# Shaping a minibinder for the Nek4 kinase

A phenylalanine on a helix of Nek4, a serine/threonine-protein kinase from teleost fish, lies at the center of the site addressed here. A 71-residue minibinder surrounds it with three helices. All structures and outcomes below are computed, and none has been checked by experiment.

Target sequence: MENYHFIRIVGKGSYGEVNLVRHKTDRKQYVVKKLNLTTSSRRERRAAEQEAQLLSQLRHPNIVTYRESWEGDDRKLYIVMGFCEGGDLYQRLKQQKGELLPERQVVEWFVQIAMALQYLHEKRILHRDLKTQNIFLTKTNIIKVGDLGIA

Starting binder: MDEDEIRVTEQALDILFEIAEESGYFDGLSKSEVIDRLIKVIELLISTDGSENYDDLKRILEALKEVKERR

In silico complex, binder last:
Amino acid sequence: MENYHFIRIVGKGSYGEVNLVRHKTDRKQYVVKKLNLTTSSRRERRAAEQEAQLLSQLRHPNIVTYRESWEGDDRKLYIVMGFCEGGDLYQRLKQQKGELLPERQVVEWFVQIAMALQYLHEKRILHRDLKTQNIFLTKTNIIKVGDLGIA
Amino acid sequence: MDEDEIRVTEQALDILFEIAEESGYFDGLSKSEVIDRLIKVIELLISTDGSENYDDLKRILEALKEVKERR
């Protein structure tokens, strides 16, 4: 964590706390997921370890980027990944308040999700908890599939 | 067609249907009609986009047609 400036708590993922941070050298924003290894459940530890392992092997425009992961001296697992400024798709849809989305946007989102899932399948990965809460957006409405710790 | 590609496409369609439900998009259309609409728009994208995504779009299009045929 010494290479990062804390900005704010973003919330809670499928495991652990999620914080917004800025890397001191490259000046880019990331989210860091933190899991206390001594107080977490076996399910939470397995999910976090699986997410770090999977994300480190993946490179795709529509999958959340991996930066790094480590176990700290504080007995926490840290996973640093790209920040999706548009938040999750579920909240984005709620912000629409029933107004129609442009058809082009809906189709582009479908295509991007399909391409990400095809890539994961080629890597023999099945996302078992795919829902709009686990799909994220950049500030330019580009899809990023995330929360890969659930299998 | 690979069964896993069909399964992956069905997962993506489930997300699309959730988007439609939450936003009111495709109101009054059956799921089959939504798939038909997707196919038409993707065919247009392929014909008008000299894009680096051409092979991916063709794979998705073939999978959508297979999902439609199985219904």

That phenylalanine is the target's F110, met by the binder's A12, L13 and L16 in helix 1, L38 and I42 in helix 2, and I60 and L64 in helix 3. Throughout, residues numbered up to 71 belong to the binder, and those from 89 upward to the target. Each design is compared with the baseline, the best design so far, and its mutations carry forward only if it becomes the new baseline.

## F110 and the surrounding rim

What does L13->I + E18->R do to the starting binder? Predicted affinity is far lower. L13 originally rests against F110 and E18 hydrogen-bonds to T132, but the mutant cannot be placed reliably on the target. Branching near the backbone at 13 or the charge reversal at 18 could be responsible, and the pair does not separate them.

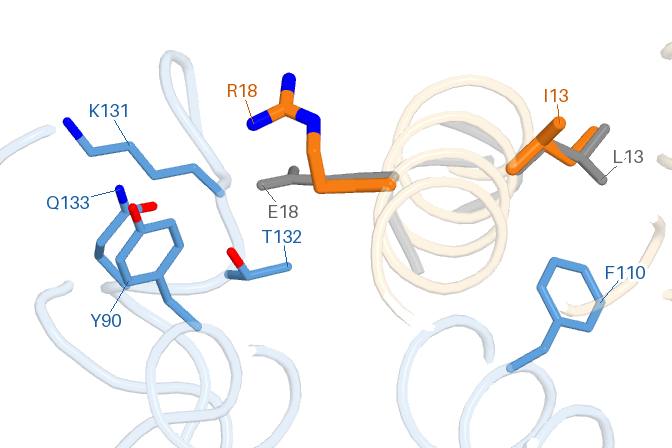
L13->I + E18->R near F110 and T132, with old side chains in gray, new ones in orange and target residues in blue. In every panel, a dashed line is a polar contact in that particular model; the description keeps to bonds found in a majority of the models.

How does L57->F fare in helix 3? It gives a poorer predicted binder. Leucine and phenylalanine both touch V111, so the contacts do not explain the drop, though the rigid ring may fit less comfortably.

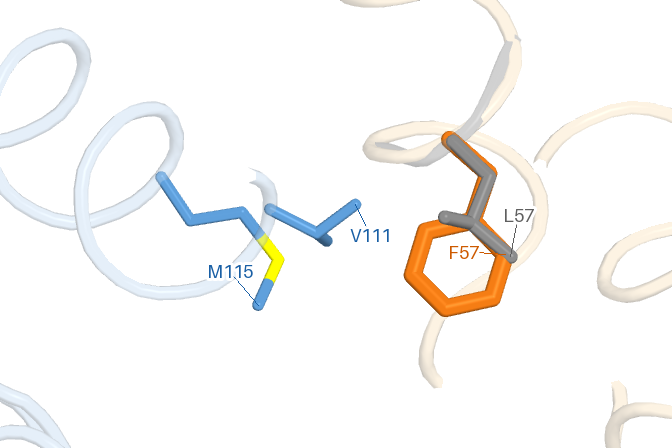
L57->F beside the target's V111 and M115.

What follows from Y25->K + L64->Y? The pair is predicted to destabilize the complex greatly. In the baseline, loop residue Y25 hydrogen-bonds to E103 and leans on V106, while L64 meets F110. The mutant has no dependable binding arrangement, so any favorable pairing of lysine with E103 remains speculation, and neither mutation can be singled out.

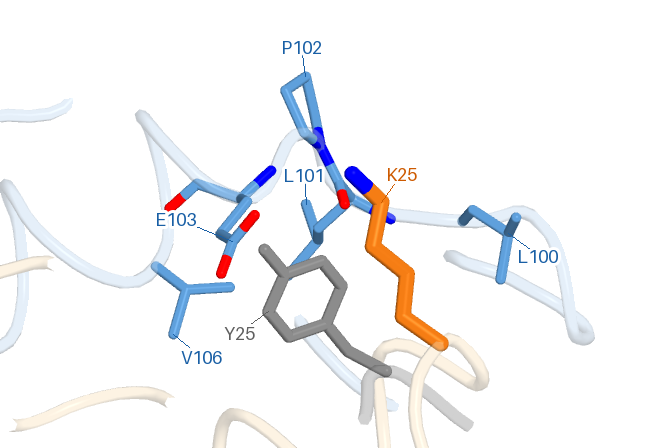
Y25->K with the target's L100, E103 and V106.

Where does A12->M + R59->S lead? It leads to a far poorer predicted binder. Methionine keeps alanine's contacts with F110 and A114 and extends to L117 and Q118, while serine trades arginine's salt bridge with E122 for a hydrogen bond to Q118. Meanwhile L13, I42 and I60 all lose F110, suggesting that the longer side chain at 12 may wedge the surfaces apart.

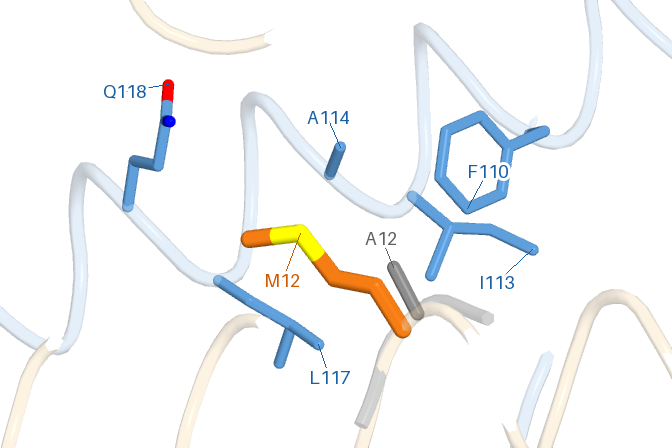
A12->M among the target's F110, A114, L117 and Q118.

## The E103 end, the I135 pocket and F110

Does V41->L in helix 2 make a difference? Predicted affinity is essentially unchanged, and the baseline stays. Leucine retains valine's contact with V107 and also reaches E103. A hydrocarbon side chain probably gains little from touching that charged residue.

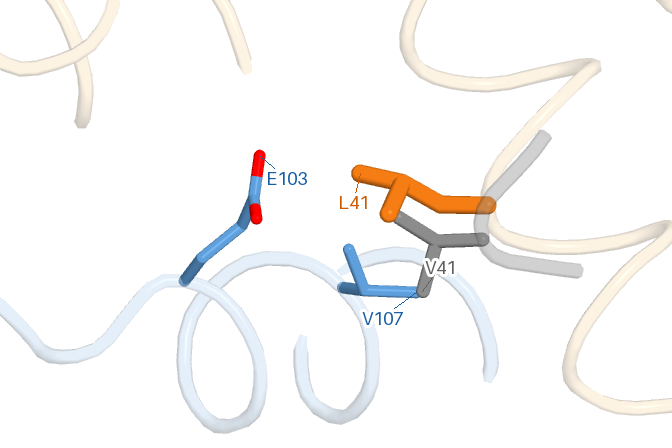
V41->L next to the target's E103 and V107.

What is the effect of I15->F in helix 1? Predicted affinity falls sharply. Isoleucine sits among I113, L130, K131, T132 and I135, and phenylalanine keeps these neighbors while adding L89. Q11 and Y25 also gain contacts, but E18 loses its hydrogen bond to T132 and I19 loses V106. The ring seems too large to enter without displacing the helix.

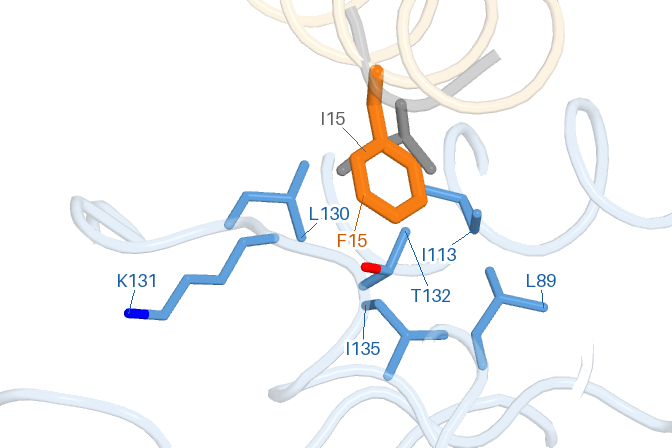
I15->F among the target's L89, I113, L130, T132 and I135.

How does R37->W + L57->Q compare? It is about as good a predicted binder as the baseline, which is retained. Tryptophan replaces the salt bridge to E103 with a hydrogen bond and lies against E103 and V107. Glutamine still touches V111, and I19 loses V106. The mutations may each be harmless, or their effects may cancel.

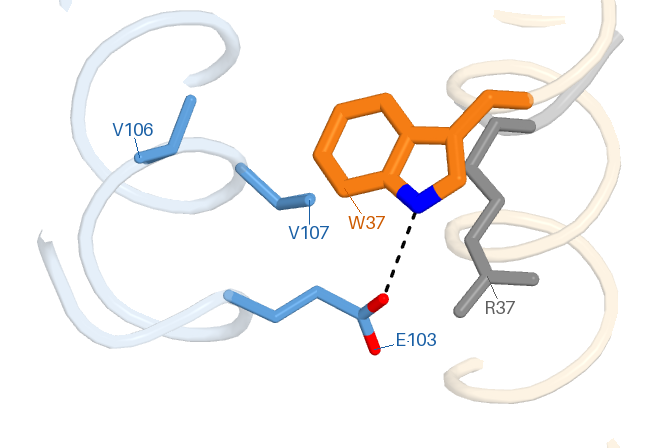
R37->W with the target's E103, V106 and V107.

What happens with L64->A? The mutation is predicted to destabilize the complex. Alanine no longer holds leucine's contact with F110, and I42 also loses touch with the ring. Leucine probably both covers F110 and supports the binder side chains around it.

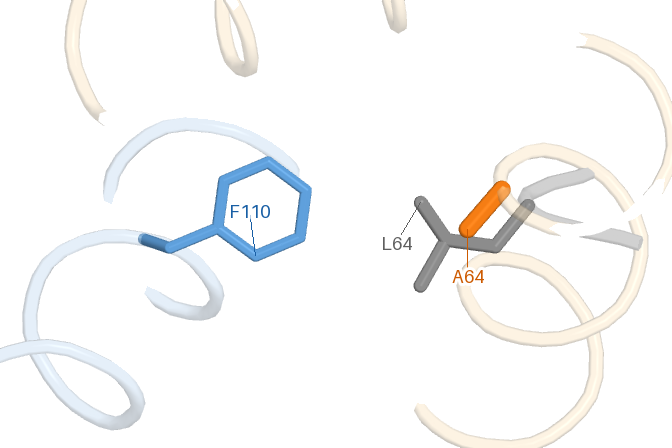
L64->A near the target's F110.

## The M115 flank and helix 2

What does N53->Y do in helix 3? Predicted affinity is higher, and this design becomes the baseline. Asparagine only grazes M115, whereas tyrosine settles against it. Aromatic rings pair well with methionine's sulfur and methyl group, so the gain plausibly comes from covering hydrophobic surface that was left open.

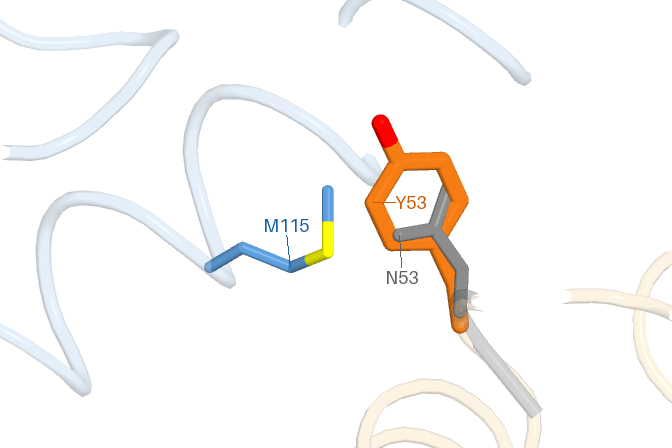
N53->Y beside the target's M115.

With Y53 in place, how does L38->Y + V41->F perform? It is a much poorer predicted binder. Position 38 still meets V107 and F110, and position 41 still meets V107, but I42 loses F110. The rings find no new partners and may crowd each other on neighboring helical turns, although their separate effects are unknown.

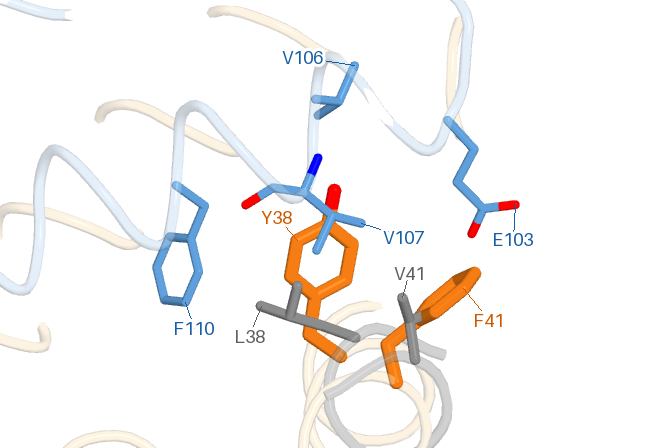
L38->Y + V41->F facing the target's V107 and F110.

What comes of L38->E + D56->K? Predicted affinity is far lower. Glutamate hardly reaches V107 and F110, which leucine covers, while lysine keeps aspartate's contact with M115 and adds a salt bridge to E122. Placing a charge on the hydrophobic patch is the likelier culprit, but neither mutation is tested alone.

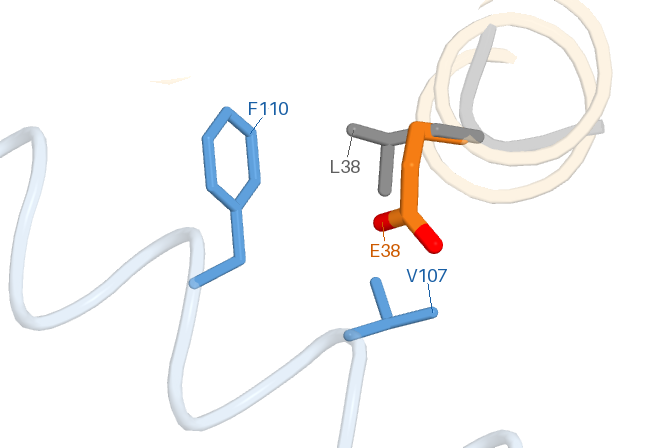
L38->E opposite the target's V107 and F110.

Does R37->K change anything? It is predicted to destabilize the complex. Both side chains form a salt bridge with E103, and the only lost contact is a distant one, between I15 and T132, so the cause is unclear. Arginine and the earlier tryptophan share a broad, flat group that lysine lacks, which may matter more here than charge.

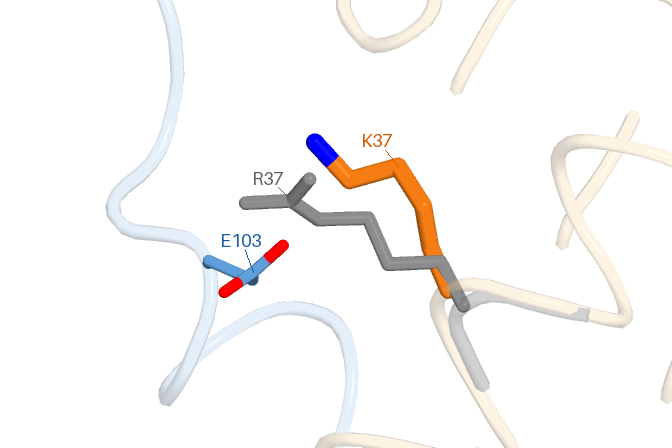
R37->K with the target's E103.

## The helix from F110 to E122

What is the result of A12->V? The design is a far poorer predicted binder. Valine adds I113 and L117 to alanine's contacts with F110 and A114, but I15 loses I113. Together with the methionine design, this suggests that the helices approach too closely here for extra bulk. Valine is also less suited to a helix than alanine.

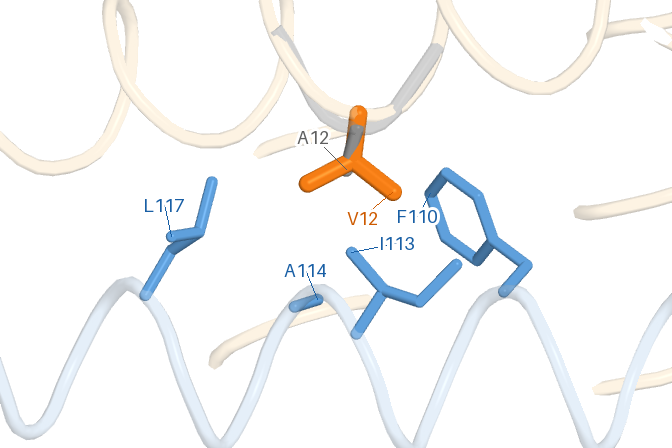
A12->V among the target's F110, I113, A114 and L117.

How does L57->F behave now that the baseline carries Y53? It is predicted to destabilize the complex severely, a larger penalty than before. The ring again touches only V111, and this time I42 loses F110. Y53 lies one helical turn away and may leave less room for another aromatic side chain.

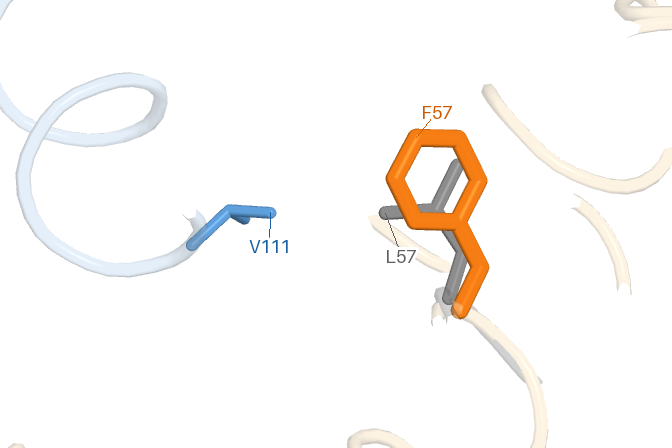
L57->F against the target's V111.

What does R59->S do on its own? Predicted affinity is lower. The salt bridge to E122 disappears and serine merely brushes Q118, suggesting that arginine's reach and charge are useful. This mutation may therefore account for some of the larger loss seen when it accompanies A12->M.

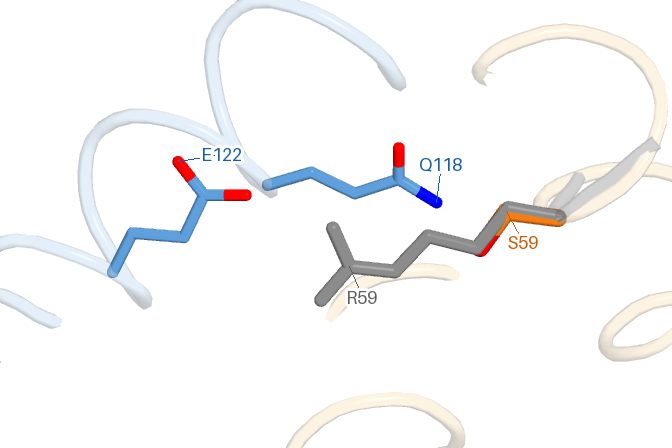
R59->S near the target's Q118 and E122.

## Helix 2 and the loop before it

How does L45->M turn out? It is predicted to stabilize the complex and joins Y53 in the baseline. Leucine makes only glancing contact with V107, while methionine lies against R104. Its flexible, unbranched chain probably reaches the hydrocarbon stretch of the arginine more easily.

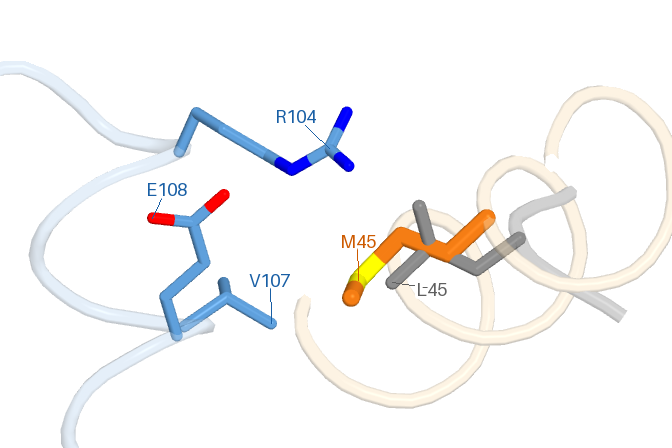
L45->M with the target's R104, V107 and E108.

What about M1->P + Y25->L? This is a better predicted binder, and both mutations enter the baseline. Position 1 has no lasting target contact as either residue. Leucine keeps tyrosine's contacts with E103 and V106 but gives up L100 and the hydrogen bond, while neighboring F26 now meets E103. A better-seated loop is a plausible cause, though proline's contribution cannot be excluded.

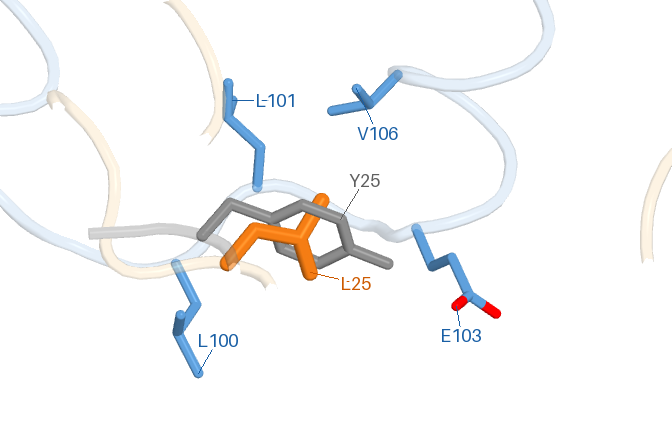
Y25->L near the target's L100, E103 and V106.

Does I42->L shift the outcome? Predicted affinity stays about level, and the baseline keeps isoleucine. Isoleucine rests on F110 and V111, whereas leucine only skims them and V107, and L64 loses F110. The contacts do not explain this tolerance, which cautions against blaming earlier drops solely on I42 losing F110.

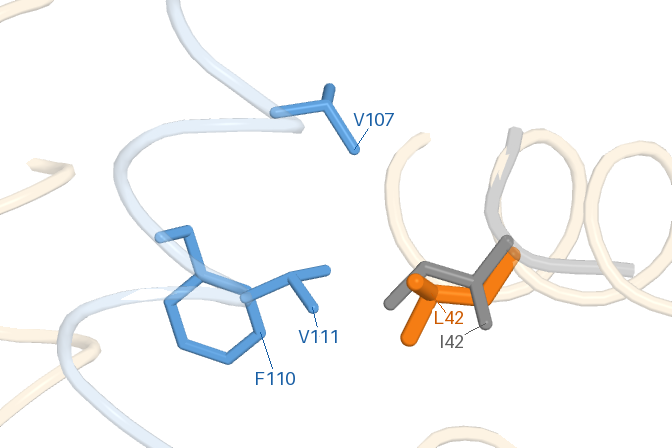
I42->L with the target's V107, F110 and V111.

## The complete interface

The best design overall carries M1->P + Y25->L + L45->M + N53->Y. It is a far better predicted binder than the start, and its interface is modelled with confidence.

Final binder: PDEDEIRVTEQALDILFEIAEESGLFDGLSKSEVIDRLIKVIELMISTDGSEYYDDLKRILEALKEVKERR

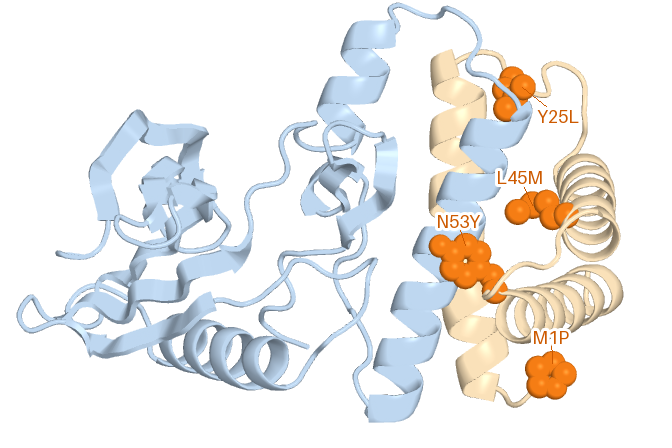
The whole final complex, with the target in pale blue, the binder in pale orange and side chains that differ from the start as orange spheres.

The predictions favor a closely fitted hydrophobic center around the target's F110, V107, V111 and A114. On the binder, that means a small alanine at 12, isoleucine at 15 in the pocket by I113 and I135, and leucine at 38 and 64. Positions 41 and 42 tolerate leucine. L13, L16, I19 and I60 complete the hydrophobic face, though none is varied alone.

At the edges, the predictions favor tyrosine at 53 against M115, methionine at 45 along R104, and leucine at 25 by V106, tested only together with P1. Arginine suits 59 opposite E122 and is preferred to lysine at 37 opposite E103. Hydrogen bonds from Q11 to the H127 backbone and from E18 to T132 remain in the final design.

The predictions argue against enlarging 12 or 15, placing phenylalanine at 57, or trimming 59 or 64. Paired mutations also caution against a charge at 38 or rings at both 38 and 41. Added contacts help in these models where they appear to cover open surface at the rim without disturbing the center.